# Substitutions in a nanobody designed against cob(I)yrinic acid a,c-diamide adenosyltransferase

The target is cob(I)yrinic acid a,c-diamide adenosyltransferase from Eubacteriales.

Target sequence: MKHLYFGDGKGKTTAAIGIAVRAAGSNLKVLFVQFLKTEFSGERHVLSHTENVTLTFCPADLKFTFQMNEKEKAQAAKIFKGIFDRSVTLALTEKYDMVVFDEIIDAINAEMLTESEVVEFITNAPSSMEIVMTGHNPSQKMIDLCDYVTEFKKIKHPYDRGITGRIGVEF

Starting nanobody, numbered sequentially rather than by an antibody scheme: EVQLVESGGGLVQPGRSLTLSCAASGFFISDNYMGWYRQAPGKQRELVAAILDEYTLYADSVKGRFTISRDNAKNSIYLQMNSLRPEDTALYYCAATVFSQGGKDYWGQGTQVTVSS

All structures and all effects of sequence changes described here are computational predictions, not measurements.

Trial 1. F99D replaces Phe99 in the binder's CDR3, which rests against target Arg86. The result is a much worse predicted binder than the starting design, which remains the reference, the best design so far. The variant cannot be placed on the target with confidence, so its contacts are unknown. Although aspartate complements the charge of arginine, it probably cannot replace the broad surface of an aromatic ring.

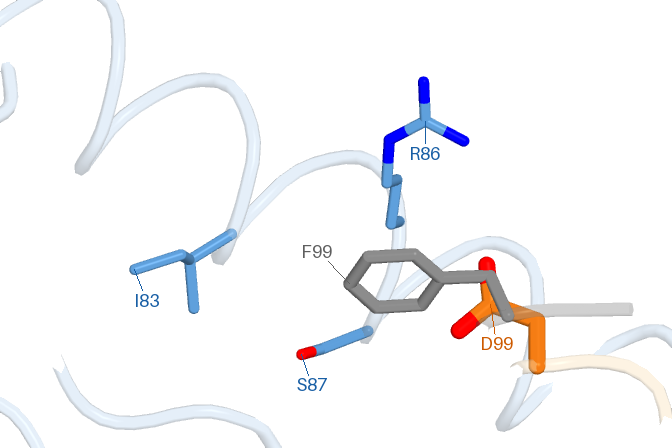
F99D, with the old side chain in gray, the new one in orange, and target Ile83, Arg86 and Ser87 in blue. Dashes in these pictures mark polar contacts in a single prediction; the text counts only contacts that most of the models share.

Trial 2. L57Y alters Leu57 in CDR2, which lies against target Ala60, Leu62 and Ala76. Incorporating it is predicted to reduce affinity sharply. No reliable binding mode emerges. The longer, more rigid tyrosine may not fit the hydrophobic patch that accommodates leucine.

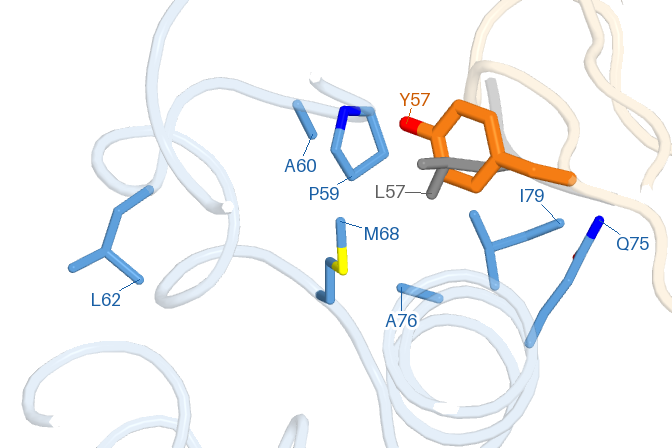
L57Y among target residues including Ala60, Leu62 and Ala76.

Trial 3. Q101L changes Gln101 in CDR3, which has no consistent contact with the target. With this substitution, the variant is predicted to outperform the reference as a binder, and Q101L is carried forward. Leu101 likewise makes no lasting contact, but binder Thr97 now packs against target Thr56. An indirect effect on the shape of the loop is possible, since contacts at position 101 do not explain the gain.

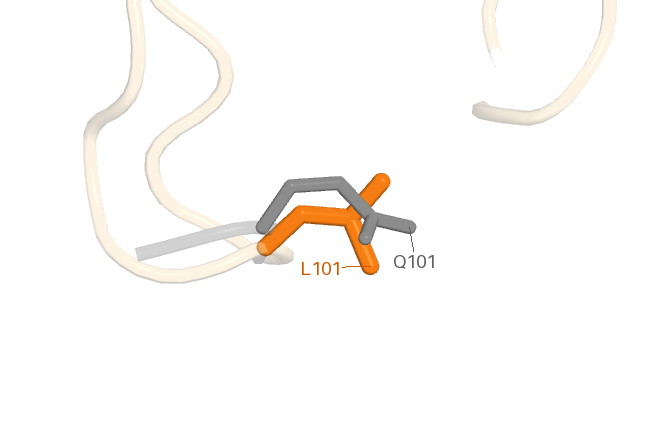
Q101L, with no target residue near enough to be drawn.

Trial 4. G103P replaces Gly103 in CDR3, which grazes target Thr54, Leu55, Thr56 and Leu90. In a word, predicted binding is worse, and the reference stands. Pro103 brushes only target Thr54 and Leu55, while binder Trp107 gains a contact with target Glu39. The loop may need a backbone conformation that glycine adopts more easily than other residues.

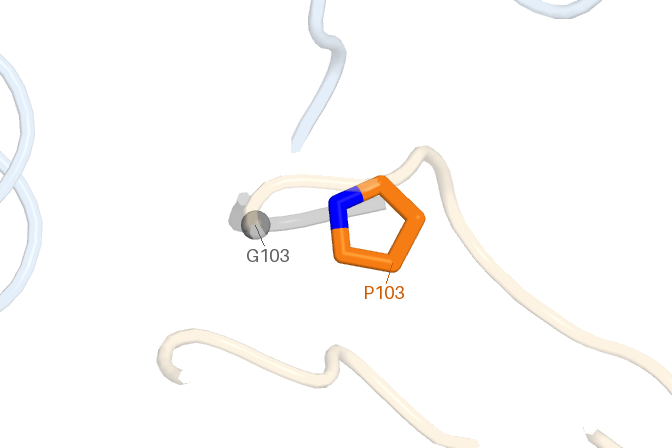
G103P, with the previous binder superimposed on the new pose and no target residue close enough to show.

Trial 5. D105N removes the charge from Asp105 in CDR3, which forms a salt bridge with target Arg44 and lies against target Phe57. The computed outcome is a binder likely tighter than the reference, and it becomes the new reference. Asn105 hydrogen bonds to the backbone of target Leu55 and Phe57 and packs against target Thr56 and Phe57. Binder Tyr37 also gains a contact with target Glu39. Unlike a carboxylate, an amide can donate hydrogen bonds, and pairing with the target backbone appears to be worth more than the lost salt bridge.

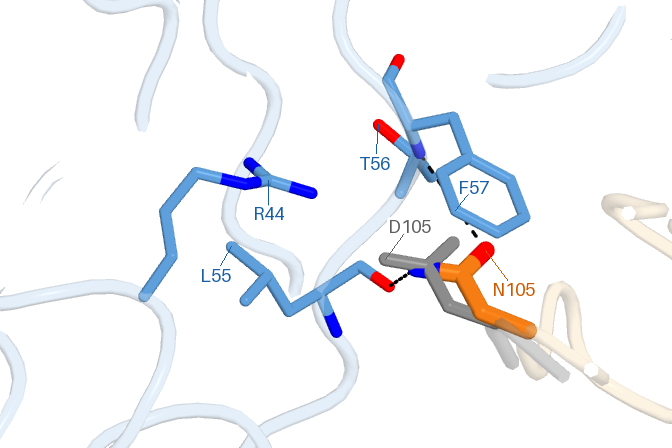
D105N beside target Arg44, Leu55, Thr56 and Phe57.

Trial 6. Y55V shortens Tyr55 in CDR2, which leans on Lys78 and Ile79 in a target helix. Introduced into this binder, it is a large setback for predicted binding. Val55 still meets both residues and adds target Gln75, and binder Trp107 gains a contact with target Glu39. However, the backbone of binder Thr56 loses its hydrogen bond to target Gln75, and binder Tyr33 parts from target Ile79. A side chain that branches so close to the backbone may distort CDR2 at the expense of its neighbours.

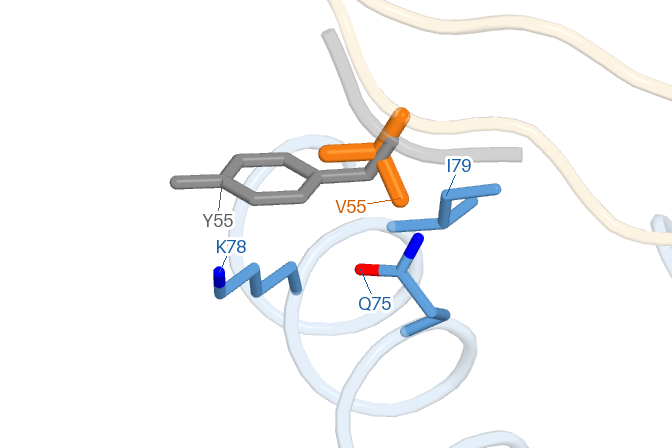
Y55V facing target Gln75, Lys78 and Ile79.

Trial 7. Y55G removes the same tyrosine side chain from its place against target Lys78 and Ile79. The result is a better predicted binder, which becomes the reference. Gly55 only skims target Gln75, Lys78 and Ile79. Binder Thr56 gains a further hydrogen bond to target Gln75, although binder Leu57 loses contact with target Ala76. Backbone freedom at position 55 probably helps the loop settle against the helix and matters more than side-chain packing.

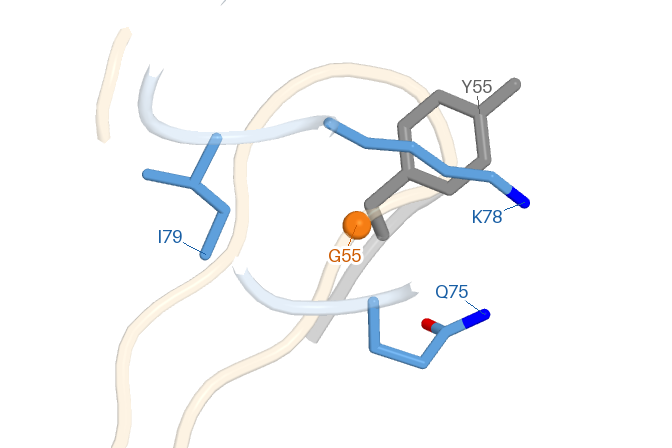
Y55G next to target Gln75, Lys78 and Ile79.

Trial 8. L52P replaces Leu52 in CDR2, which sits on the target helix among Ile79, Gly82, Ile83 and Arg86. Incorporating it is expected to reduce affinity greatly. The complex can no longer be modelled with confidence. Leucine probably fills the hollow left by target Gly82, whereas proline has less reach and may also bend the binder's backbone.

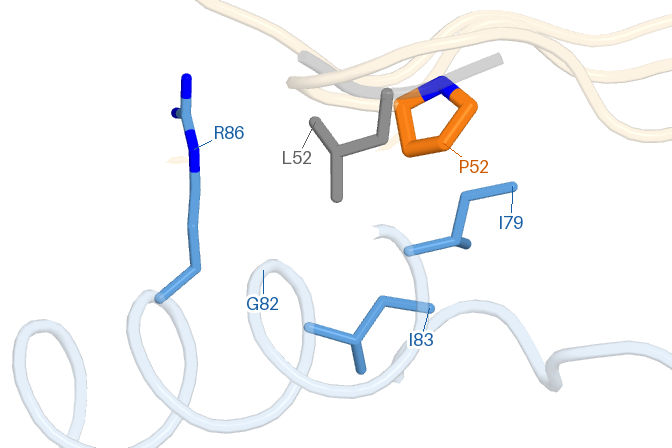
L52P with target Ile79, Gly82, Ile83 and Arg86.

Trial 9. Y33F removes the hydroxyl from Tyr33 in CDR1, which contacts target Phe57, Pro59 and Ile79. With this substitution, the variant is predicted roughly to match the reference, and tyrosine is retained. Phe33 keeps these contacts and also reaches target Ile83. The ring therefore seems to do the work on this hydrophobic surface, with little help from the hydroxyl.

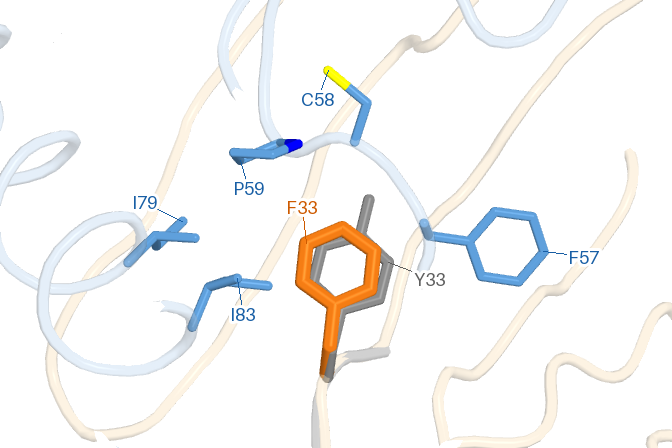
Y33F among target Phe57, Cys58, Pro59, Ile79 and Ile83.

Trial 10. G103T adds a side chain to binder Gly103, which is in slight contact with target Thr54, Leu55, Thr56 and Leu90. Summed up in a word, the prediction is worse. Thr103 does pack against target Thr54 and Leu90, so the contacts alone do not account for the decline. Together with the proline result, this suggests that the loop depends on the flexibility or small size of glycine.

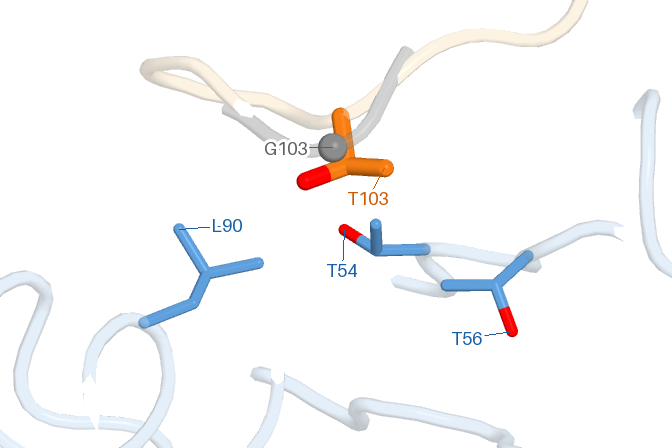
G103T near target Thr54, Thr56 and Leu90.

Trial 11. G55D places an acidic residue at binder Gly55, which lightly touches target Gln75, Lys78 and Ile79. The computed outcome is a binder likely far looser than the reference. Asp55 packs against target Lys78 and Ile79 without forming a salt bridge, and binder Leu57 regains target Ala76. Meanwhile, binder Tyr33 loses target Ile79, binder Leu52 loses target Ile83, and the backbone of binder Thr56 no longer bonds to target Gln75. Like valine, aspartate appears to unseat the neighbouring residues, and holding a charge against isoleucine may add to the cost.

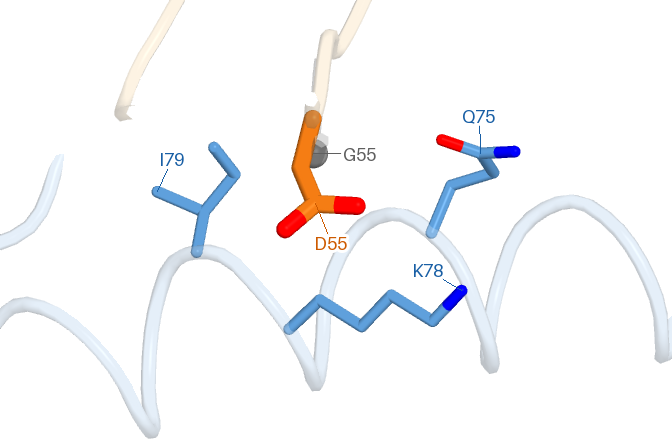
G55D alongside target Gln75, Lys78 and Ile79.

Trial 12. Y33R exchanges binder Tyr33, whose ring meets target Phe57, Pro59 and Ile79, for arginine. Introduced into this binder, it is a major setback for modelled binding. No dependable pose is found. Since phenylalanine is tolerated here, the likely causes are the loss of the ring and the burial of a charge among hydrophobic residues.

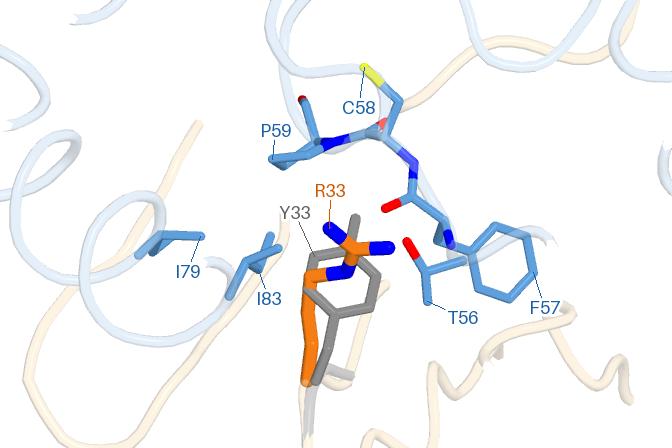
Y33R superimposed on the reference pose, with target residues including Phe57, Pro59, Ile79 and Ile83.

Trial 13. L52E puts glutamate in place of binder Leu52, which nestles among target Ile79, Gly82, Ile83 and Arg86. The result is a far worse predicted binder. Its position on the target is too uncertain to assign contacts. Despite the nearby arginine, the site is largely nonpolar, and both glutamate and proline probably fail to reproduce the hydrophobic fit of leucine.

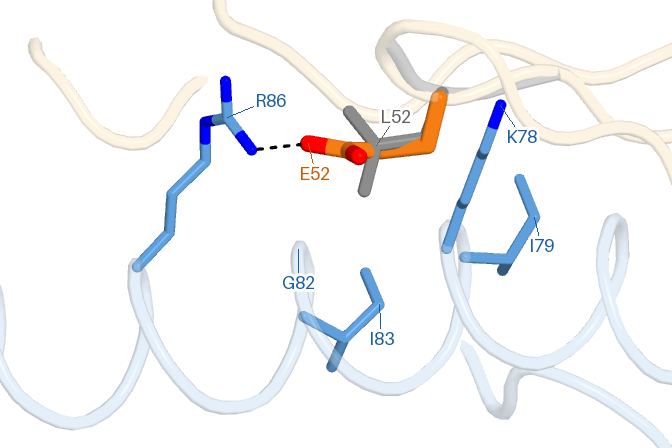
L52E with target Lys78, Ile79, Gly82, Ile83 and Arg86.

Trial 14. N105T replaces binder Asn105, which bonds to the backbone of target Leu55 and Phe57 and packs against target Thr56 and Phe57. Incorporating it is predicted to reduce affinity. Thr105 makes neither hydrogen bond and only grazes target Phe57. Binder Tyr37 gains contact with that phenylalanine, but binder Ala95 loses it, and binder Thr97 separates from target Thr56. Being neutral and polar is apparently not enough, and the reach and geometry of the amide seem to matter.

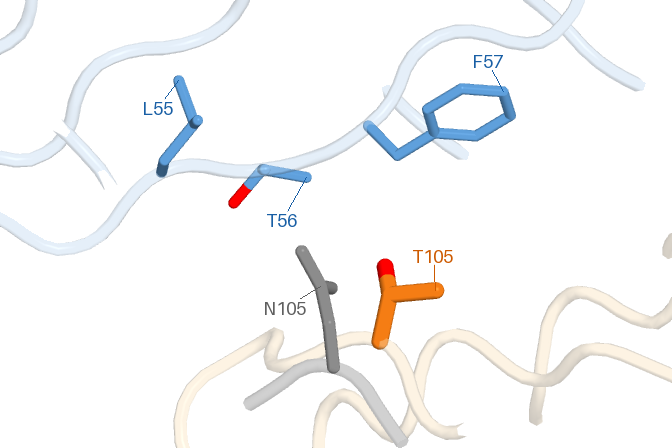
N105T beside target Leu55, Thr56 and Phe57.

Trial 15. A50Y enlarges Ala50 in CDR2, which just reaches target Ile79. If this substitution is made, the reference is predicted to remain by far the better binder. Tyr50 packs against target Cys58 and Pro59, and both it and binder Tyr33 hydrogen bond to the backbone of that cysteine. Binder Leu57 also gains target Met68 and Ala76. These added contacts do not explain the loss, though so large a ring may crowd the interface.

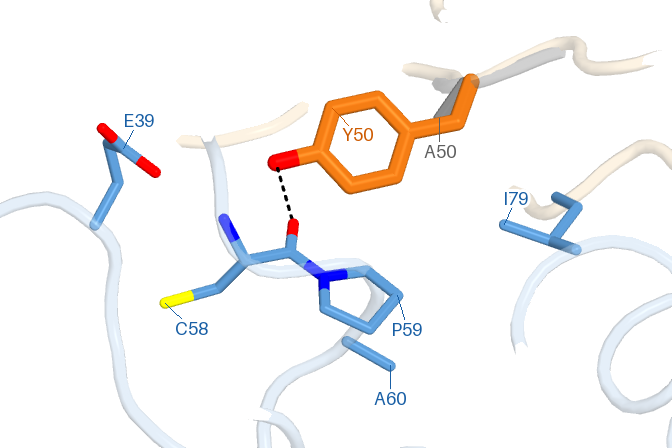
A50Y among target Glu39, Cys58, Pro59, Ala60 and Ile79.

Trial 16. F99L swaps the ring of binder Phe99, which lies against target Arg86, for an aliphatic side chain. In short, predicted binding is much worse. Leu99 still contacts the arginine, but binder Thr97 loses its hydrogen bond to the backbone of target Phe57. A flat aromatic face may both suit arginine better and hold CDR3 in position.

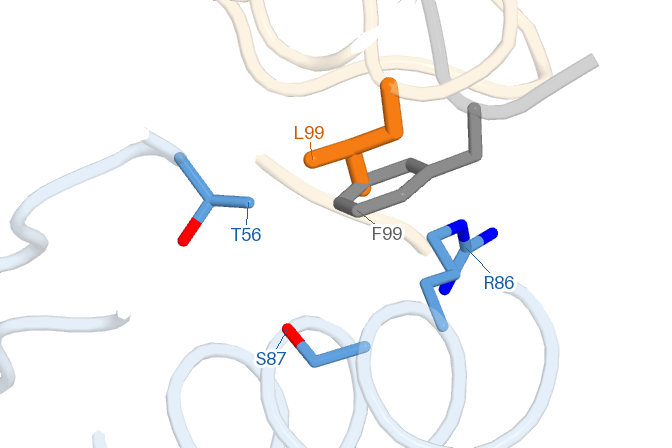
F99L near target Thr56, Arg86 and Ser87.

Trial 17. I51L moves the branch point of Ile51 in CDR2, which makes only marginal contact with target Ile79. The computed outcome is a binder likely much looser than the reference. Leu51 has no persistent target contact, and the nanobody shifts on the target. Binder Tyr33 leaves target Ile79 to meet target Arg86 and bond to the backbone of target Gly82, while binder Leu52 trades target Gly82 and Ile83 for target Phe57. Isoleucine probably supports the binding loops from within the nanobody.

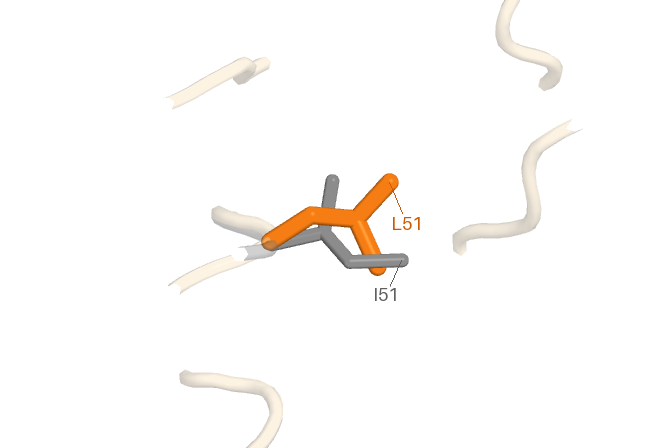
I51L, with the previous binder overlaid on the new pose and no target residue within drawing distance.

Trial 18. F99D again replaces binder Phe99 at its contact with target Arg86, now in a reference carrying Y55G, Q101L and D105N. Introduced into this binder, it is a severe setback for predicted binding. This time a pose is obtained, in which Asp99 lies against the arginine and forms a salt bridge with it. Binder Thr97 gains packing against target Phe57 but loses both its hydrogen bond to that residue's backbone and its contact with target Thr56. Binder Tyr33 also loses target Ile79. As with leucine, removing the ring appears to unsettle CDR3, and the salt bridge does not compensate.

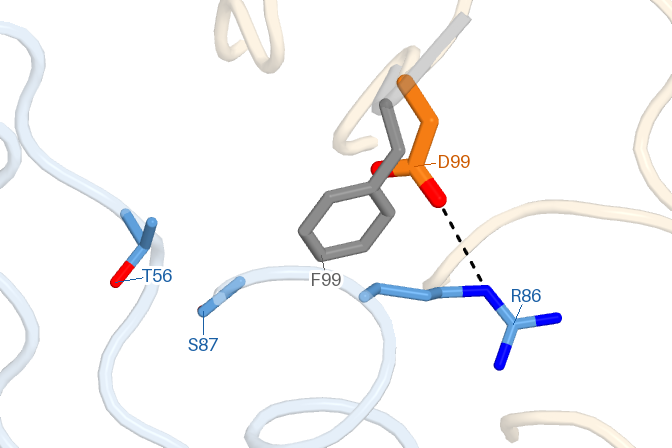
F99D with target Thr56, Arg86 and Ser87.

The best design overall is that of trial 7, which combines Y55G, Q101L and D105N and is predicted to bind far better than the starting nanobody.

Final sequence: EVQLVESGGGLVQPGRSLTLSCAASGFFISDNYMGWYRQAPGKQRELVAAILDEGTLYADSVKGRFTISRDNAKNSIYLQMNSLRPEDTALYYCAATVFSLGGKNYWGQGTQVTVSS

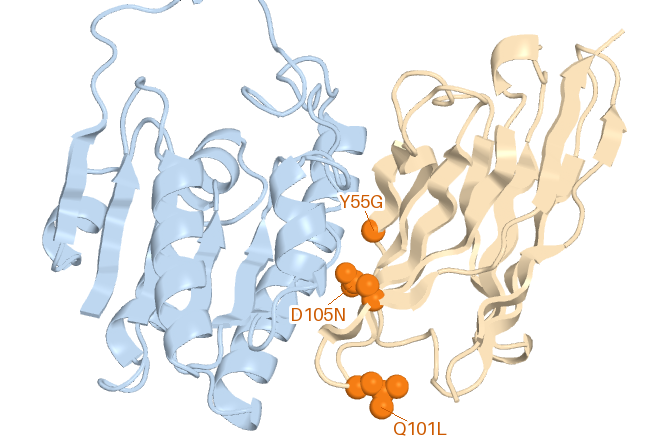
The final complex, with the target in pale blue, the binder in pale orange and the side chains that differ from the start as orange spheres.

The predictions favor a binder that covers the hydrophobic surface formed by target Phe57, Pro59, Ile79, Gly82 and Ile83. On the binder, this calls for an aromatic ring at position 33, either tyrosine or phenylalanine, and for leucine at 52, with leucine also preferred to tyrosine at 57. Target Arg86 is best met by phenylalanine at binder position 99, while binder Asp53 supplies a salt bridge and the backbone of binder Asp31 a hydrogen bond. The target backbone at Leu55 and Phe57 favors the neutral amide of binder Asn105, assisted by binder Thr97. In the final model, binder Thr56 also bonds to target Gln75, binder Lys63 pairs with target Glu72, and the framework residues Tyr37, Arg45 and Trp107 contact target Phe40, although none of these is varied here.

Binder positions with little direct contact matter as well. The predictions favor glycine at 55 and 103, alanine at 50, isoleucine at 51 and leucine at 101, probably because these let the loops sit properly. They argue against charge at binder positions 33, 52, 55 and 99, proline at 52 and 103, and added bulk at 50 and 57. A new contact or salt bridge tends not to improve predicted binding when it comes at the cost of neighbouring hydrogen bonds and packing.